User: The target is a tetratricopeptide repeat-containing protein from Actinomycetes.

Target sequence: MSVVDDWDTAAQAAEQRGDLHKAIELVGSVAECYSRDPYLHNAHLWHLDLLARAGRLDELASLGESDVHARRRLDRALRDMDRDT

Starting nanobody, numbered sequentially along the chain: QVQLQESGGGLVQPGSSLRLSCAASGFDFDDYSMHWVRQAPGKGPEWVSSILPDIDFTNYATSVKGRFSISRDNPSKTLYLQMNSLRPEDSAVYYCAASWYIVPGGYLSGLDYRGQGTQVTVSS

Predicted starting complex, target first:
């Protein structure tokens, strides 16, 4: 269990105030790729989304070497950047 | 452009079955969690069911558990809802929706895309 019992509530609050680094820290401590626990797998997808939104694309690329979800999220982020020029 | 187009709604008697379909295009369907949300007249939206990408996990609202079954076919980019033992309280517009992840504490939050809906009416 994380230091904060309500890690998801704390992460959402950080996200709402724009503190993506804090949100990434909280969600990343729980995230588990391909977990048999669907809540830990979902936390992994959330973590990747936060990384993309924070512009931490080098971390997504590193994760994407072994994690198809990270690669797919990176690809989406790169496509979005092209559209936003 | 993103499209989610629901079909399969209709007017049926209580106890009947219906199968809703949602055809998806314009986004990477395989990577998204998919959802059914319904809204009856004069009421707020109600989450019905969700299915995660790439793992065998489905979840249902208590009011429909055991009667409804969500499934997806990634090759055809189609989401389904099999509704059995329909009741008058199931009457609503049913929406197909997509999200990259499920927002903790609320299946209705964080939806990236939502369709236009299909009407289901169960008349006594």
């Amino acid at each position: 269990m994380s230091v904060v019992d309500d890690w998801d509530t704390a992460a959402q609050a950080a996200e709402q105030r724009g503190d993506l680094h804090k949100a990434i820290e909280l969600v990343g401590s729980v995230a588990e790729c391909y977990s048999r626990d669907p809540y830990l797998h979902n936390a992994h997808l959330w973590h990747l989304d936060l990384l993309a939104r924070a512009g931490r694309l080098d971390e997504l690329a590193s994760l994407g070497e072994s994690d198809v979800h990270a690669r797919r999220r990176l690809d989406r982020a790169l496509r979005d950047m092209d559209r936003d020029t | 452009q993103v499209q989610l187009q629901e079909s399969g709604g209709g007017l049926v008697q209580p106890g009947s079955s219906l199968r809703l379909s949602c055809a998806a295009s314009g986004f990477d369907f395989d990577d998204y969690s998919m959802h059914w949300v319904r809204q009856a007249p004069g009421k707020g939206p109600e989450w019905v069911s969700s299915i995660l990408p790439d793992i065998d996990f489905t979840n249902y609202a208590t009011s429909v558990k055991g009667r409804f079954s969500i499934s997806r076919d990634n090759p055809s980019k189609t989401l389904y809802l099999q509704m059995n033992s329909l009741r008058p309280e199931d009457s609503a517009v049913y929406y197909c929706a997509a999200s990259w992840y499920i927002v903790p504490g609320g299946y209705l939050s964080g939806l990236d895309y939502r369709g236009q809906g299909t009407q289901v009416t169960v008349s006594s």

All structures and outcomes here are computed predictions, unconfirmed by experiment.

Does D28Q/Y32E/I102T/P104Q strengthen or weaken the complex?

Model: It is predicted to weaken it. Originally, binder Asp28 forms a salt bridge with target Arg79, Tyr32 hydrogen-bonds to target Arg76, and the Ile102 and Pro104 backbones bond to target Asn42 and Gln12. The variant cannot be placed reliably, and no single mutation can be blamed.

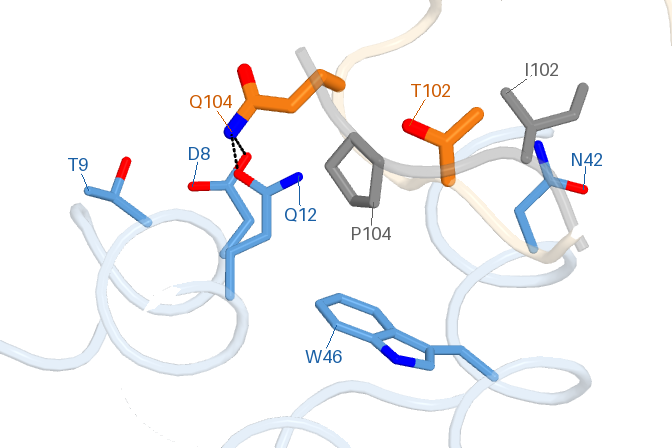
P104Q and I102T, with old side chains gray, new ones orange, and target residues, including Gln12 and Asn42, blue. Throughout, dashed lines are the polar contacts of just the one model drawn; the description keeps to bonds found in a majority of the models.

User: Would L52M be worth keeping?

Model: Yes, predicted binding improves, making this the baseline. In CDR2, Leu52 rests against target Pro38; the longer, flexible methionine also reaches target Asn42. That may outweigh binder Pro53 loosening from target Leu45.

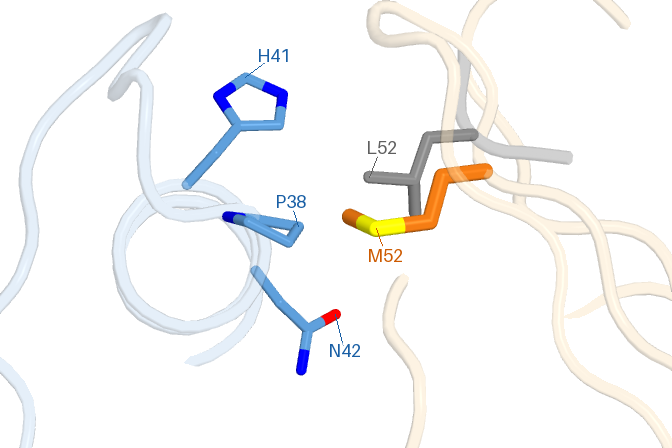
L52M beside target Pro38, His41 and Asn42.

User: Is D31K/Y101N/P104N/Y113S a downgrade from the baseline?

Model: Yes, a large predicted downgrade, with no dependable placement. It removes binder Asp31's salt bridge to target Arg72 and the Tyr101 and Pro104 rings that lie against target Trp46. Any of these losses could matter.

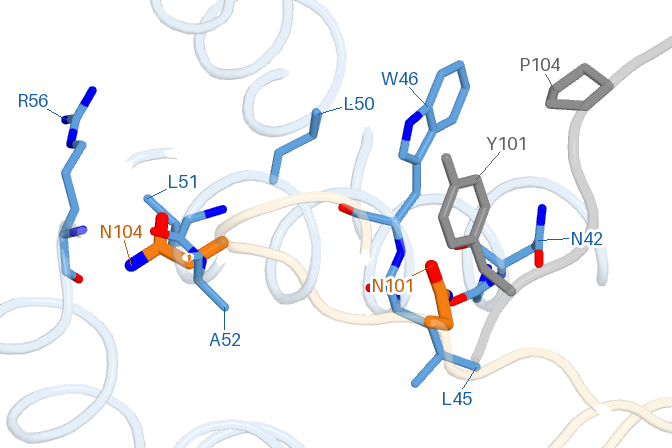
Y101N and P104N overlaid on the baseline pose, with target Asn42, Leu45 and Trp46.

User: Would P104L make binding worse or better?

Model: Neither, as modelled, so proline stays. Leucine at this CDR3 position trades contact with target Asp8 and Trp46 for Tyr39, keeping the backbone hydrogen bond to target Gln12.

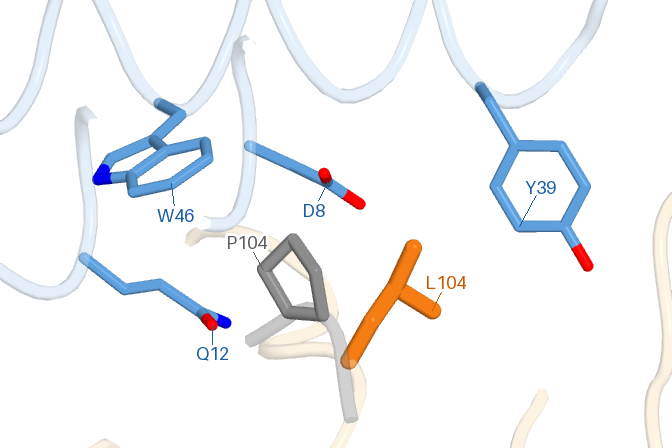
P104L among target Asp8, Gln12, Tyr39 and Trp46.

User: Does V103P strengthen or weaken the complex?

Model: It strengthens the predicted complex greatly and joins the baseline. Both residues only graze target Gln12, so proline may act by stiffening CDR3. Elsewhere, binder Tyr32, Met52 and Ile55 gain packing against target Arg76, His41 and Tyr34 respectively, while Trp100 loses its hydrogen bond to the target's Leu45 backbone.

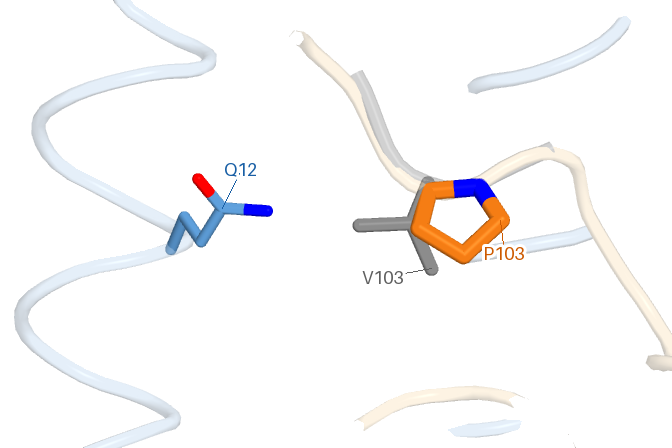
V103P beside target Gln12.

User: Is Y101S worth adopting?

Model: No, predicted binding declines sharply. Tyr101 in CDR3 hydrogen-bonds to target Glu15 and Trp46 and lies against Leu45, Trp46 and Asp49. Serine is probably too short to do the same, and no reliable bound arrangement emerges.

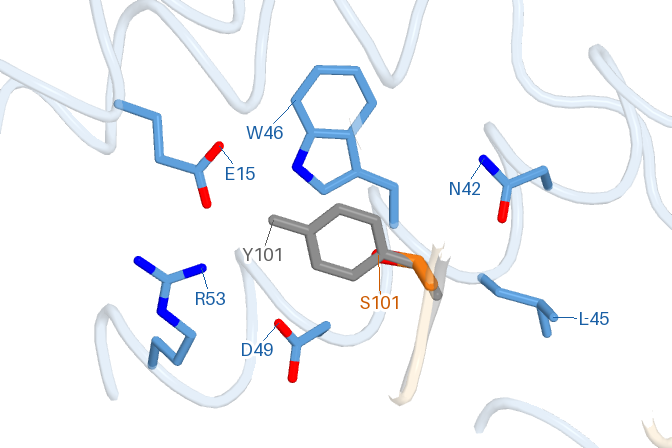
Y101S with target Glu15, Leu45, Trp46 and Asp49.

User: Should P53L/I102L/Y107D/D112E count as a downgrade?

Model: Yes, a predicted downgrade. The new leucines meet target Leu45 and Asn42, Asp107 hydrogen-bonds to target Gln12, and Glu112 preserves a salt bridge with target Arg76. However, binder Tyr32 and Trp100 lose their packing against that arginine, which may outweigh the gains.

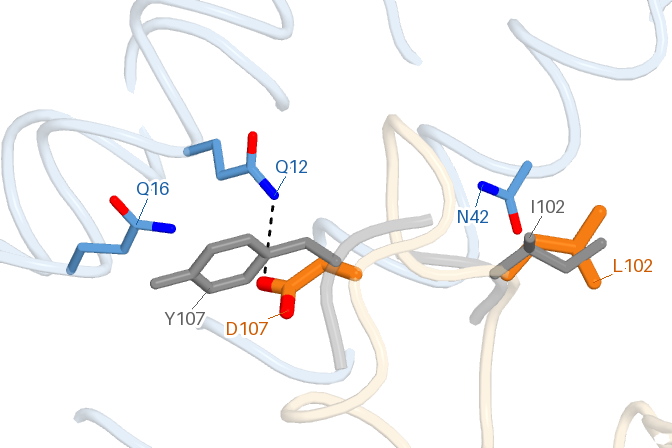
Y107D and I102L with target Gln12, Gln16 and Asn42.

User: Would Y32E/F57W/P103T/Y107S bind worse or better?

Model: Much worse, by prediction. Glu32 gains a salt bridge to target Arg76, but Trp57 drops phenylalanine's contact with target Tyr39, Ser107 leaves target Gln12, and the helpful Pro103 is gone. Their separate costs are unknown.

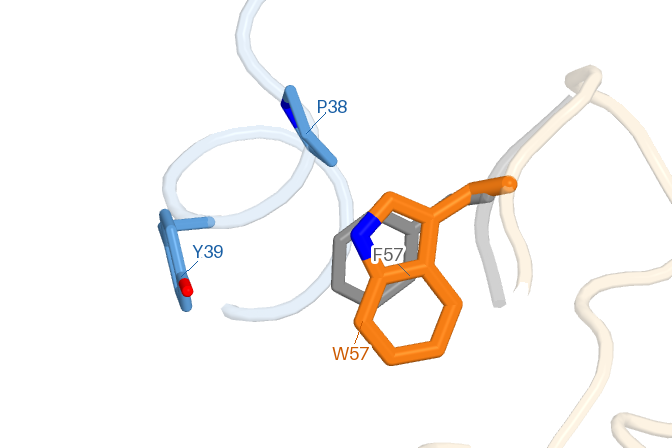
F57W beside target Pro38 and Tyr39.

User: On the present baseline, does P104L strengthen or weaken the complex?

Model: It weakens the modelled complex greatly. Leucine retains contact with target Asp8 and Trp46, but target Gln12 loses both the backbone hydrogen bond and its contact with binder Tyr107. With Pro103 next door, the loop may accommodate leucine differently.

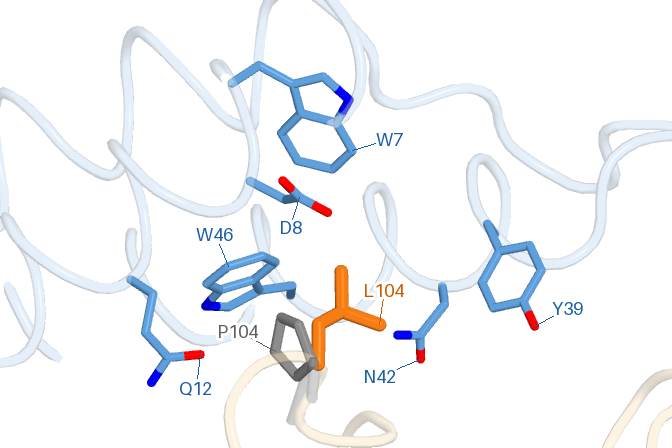
P104L with target Asp8, Gln12 and Trp46.

User: Would I102L alone be worth keeping?

Model: No, predicted binding falls steeply. Leucine keeps the backbone bond to target Asn42 and adds packing there. Yet binder Tyr32 and Trp100 loosen from target Arg76, and Met52 from target His41, suggesting that the altered branching shifts the wider fit.

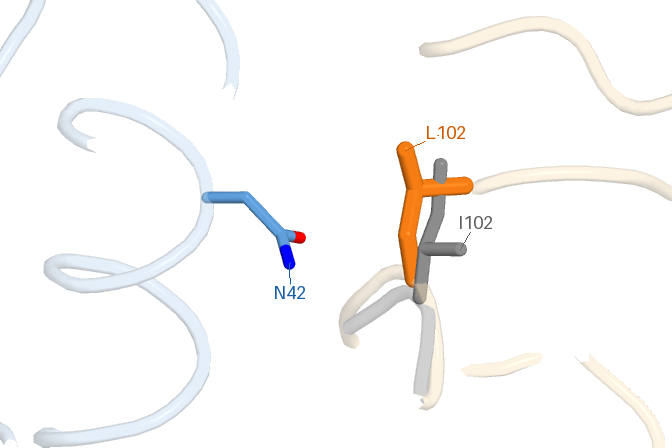
I102L beside target Asn42.

User: Is W100D a downgrade?

Model: Yes, a severe one in the predictions. Trp100 in CDR3 spans target Leu45, Asp49, Arg72, Arg73 and Arg76. Aspartate forms salt bridges with Arg73 and Arg76 but sits near the negative Asp49, and binder Asp112 loses its own bridge. Charge pairing apparently cannot replace the broad ring.

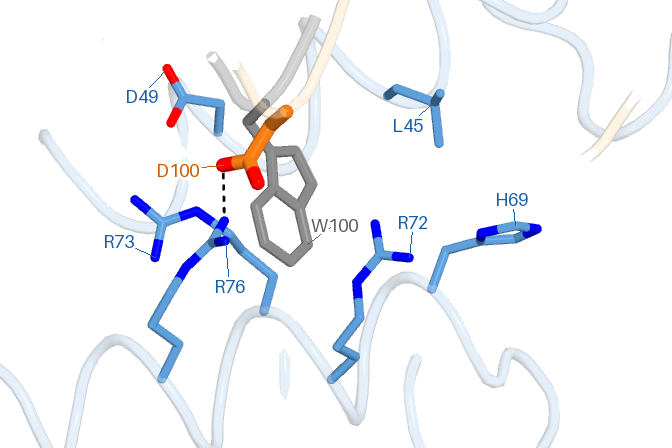
W100D among target Leu45, Asp49, Arg73 and Arg76.

User: Would D54G make binding worse or better?

Model: Worse, as computed. Asp54 in CDR2 hydrogen-bonds to target His41 and His69. Glycine has no side chain to do so, and binder Asp31's new bond to His69 seemingly fails to compensate.

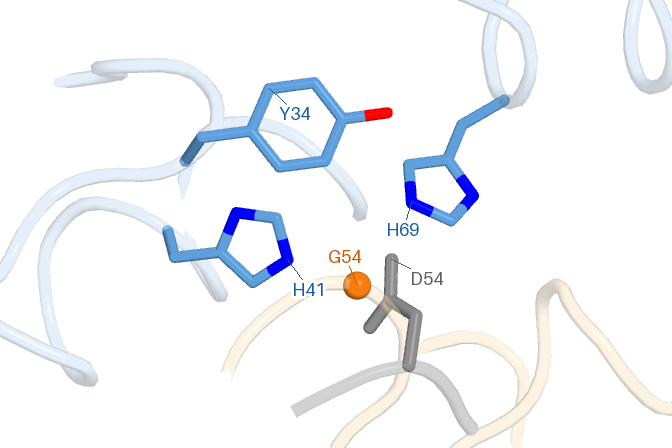
D54G with target Tyr34, His41 and His69.

User: Does D31Y/W100I/Y107L/Y113Q strengthen or weaken the complex?

Model: It is expected to weaken it greatly. Tyr31 exchanges a salt bridge with target Arg72 for a hydrogen bond and wider packing. Ile100 merely skims the surface tryptophan covers, Leu107 and Gln113 make no lasting contact, and binder Asp28 loses its bridge to target Arg79. Losing tryptophan plausibly contributes, though this variant cannot isolate it.

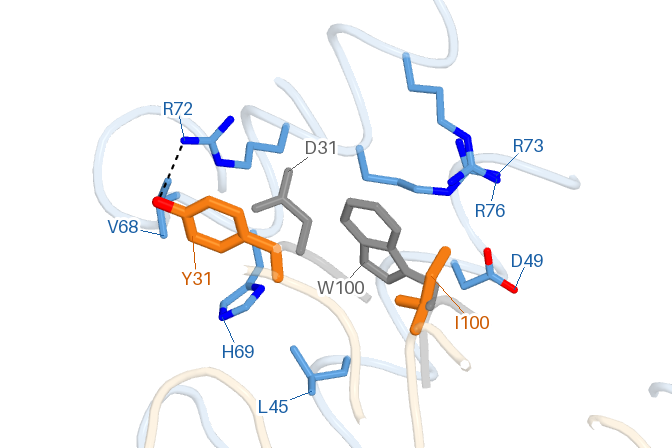
W100I and D31Y with target Leu45, His69, Arg72 and Arg76.

User: Is the reversion M52L worth adopting?

Model: No, predicted binding drops sharply. Methionine now touches target His41 and Asn42, whereas leucine touches Pro38 and Asn42. Binder Ile55 and Phe57 also lose target Tyr34 and Tyr39, so methionine probably helps seat CDR2.

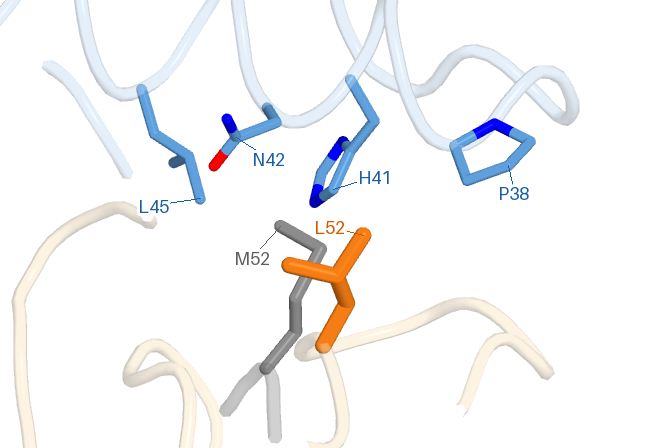
M52L among target Pro38, His41 and Asn42.

User: Is P104L/Y107D/G110R/D112E a downgrade?

Model: No, a predicted upgrade, and the new baseline. Leu104 keeps proline's contacts, including the backbone bond, and adds packing against target Gln12. Asp107 hydrogen-bonds to target Gln16, replacing tyrosine's contact with Gln12, and Glu112 maintains the bridge to target Arg76. Where glycine has no stable partner, Arg110 pairs with target Glu15, albeit near the positive Arg53. Credit belongs to the combination.

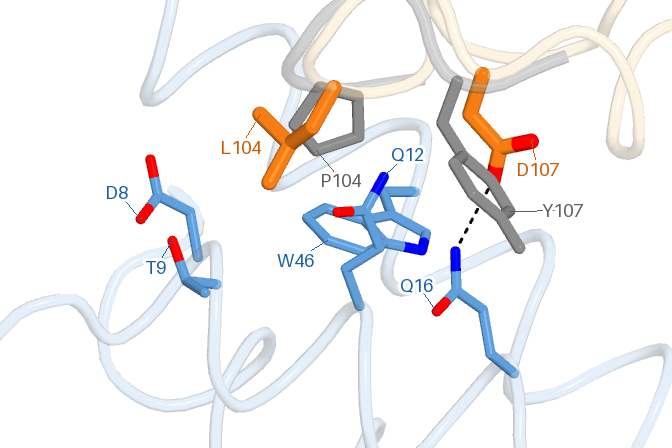
P104L and Y107D with target Asp8, Gln12, Gln16 and Trp46.

User: Would D54V bind worse or better?

Model: Worse, by prediction. Valine leans against target His69, but its nonpolar side chain cannot reproduce aspartate's hydrogen bonds to His41 and His69, the likely cost.

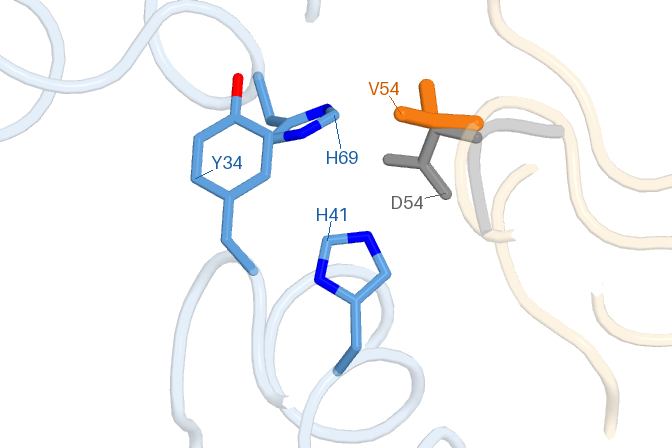
D54V beside target Tyr34, His41 and His69.

User: Does I102L strengthen or weaken this baseline's complex?

Model: Neither, as modelled, so isoleucine stays. Leucine again adds packing at target Asn42, and binder Met52 again loses target His41. This time the packing around target Arg76 survives, perhaps explaining the milder result.

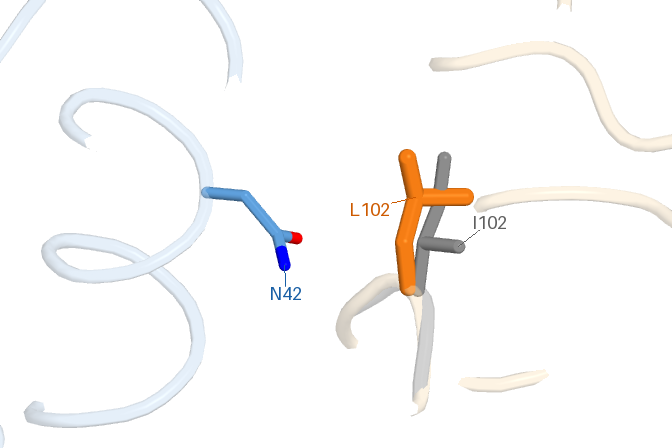
I102L with target Asn42.

User: Would D54N be worth keeping?

Model: No, predicted binding declines. Asparagine is similar in size and still hydrogen-bonds to target His41, but loses the bond to His69 despite broader packing. The charged carboxylate seems to matter.

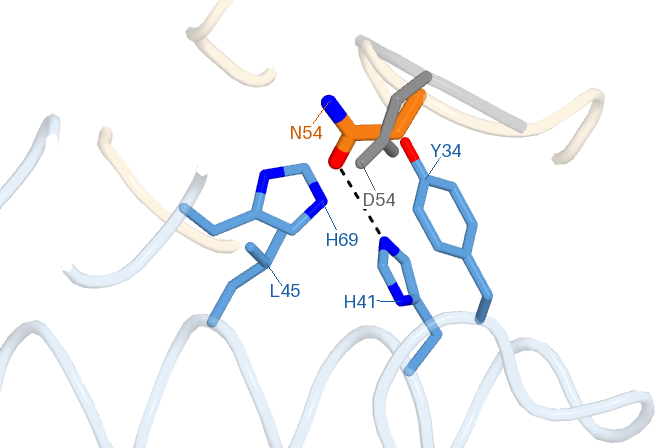
D54N among target Tyr34, His41 and His69.

User: Should L104D count as a downgrade?

Model: Yes, a predicted downgrade. Aspartate brings negative charge near target Asp8, probably causing repulsion, and gives up the contact with target Trp46 and the backbone bond to Gln12. Binder Asp107 also loses its bond to target Gln16.

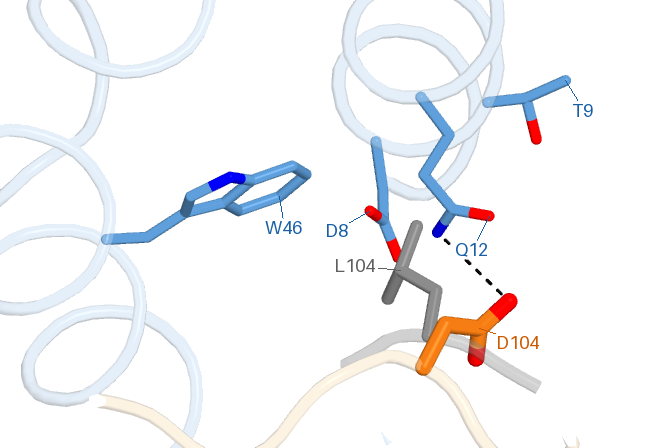
L104D with target Asp8, Gln12 and Trp46.

User: Which design is best overall?

Model: The one carrying L52M/V103P/P104L/Y107D/G110R/D112E, which has a confidently modelled interface and is predicted to bind far better than the start.

Its sequence: QVQLQESGGGLVQPGSSLRLSCAASGFDFDDYSMHWVRQAPGKGPEWVSSIMPDIDFTNYATSVKGRFSISRDNPSKTLYLQMNSLRPEDSAVYYCAASWYIPLGGDLSRLEYRGQGTQVTVSS

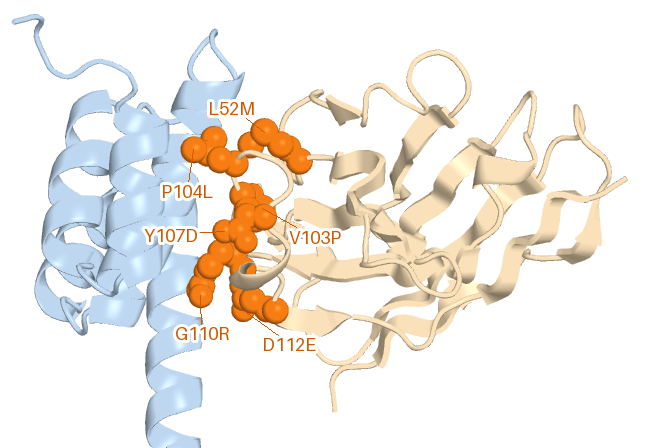
The final complex, with the target pale blue, the binder pale orange and mutated side chains as orange spheres.

User: What does this target want from a binder?

Model: The predictions favor large aromatics, binder Trp100 and Tyr101, across the target helices bearing Leu45, Trp46 and Arg76, with Pro103 probably shaping the loop. Binder position 104 accepts proline or leucine where its backbone bond to target Gln12 survives. In CDR2, they favor flexible Met52 and a carboxylate at 54 facing target His41 and His69.

Around this core, binder Asp28, Asp31 and Glu112 pair with target arginines, and Arg110 with target Glu15, though none is tested alone. Leu104, Asp107, Arg110 and Glu112 are supported only as a set.

The predictions argue against shrinking the central aromatics, neutralizing binder Asp54, placing an acid beside target Asp8, or gaining a local contact at the expense of packing around target Arg76.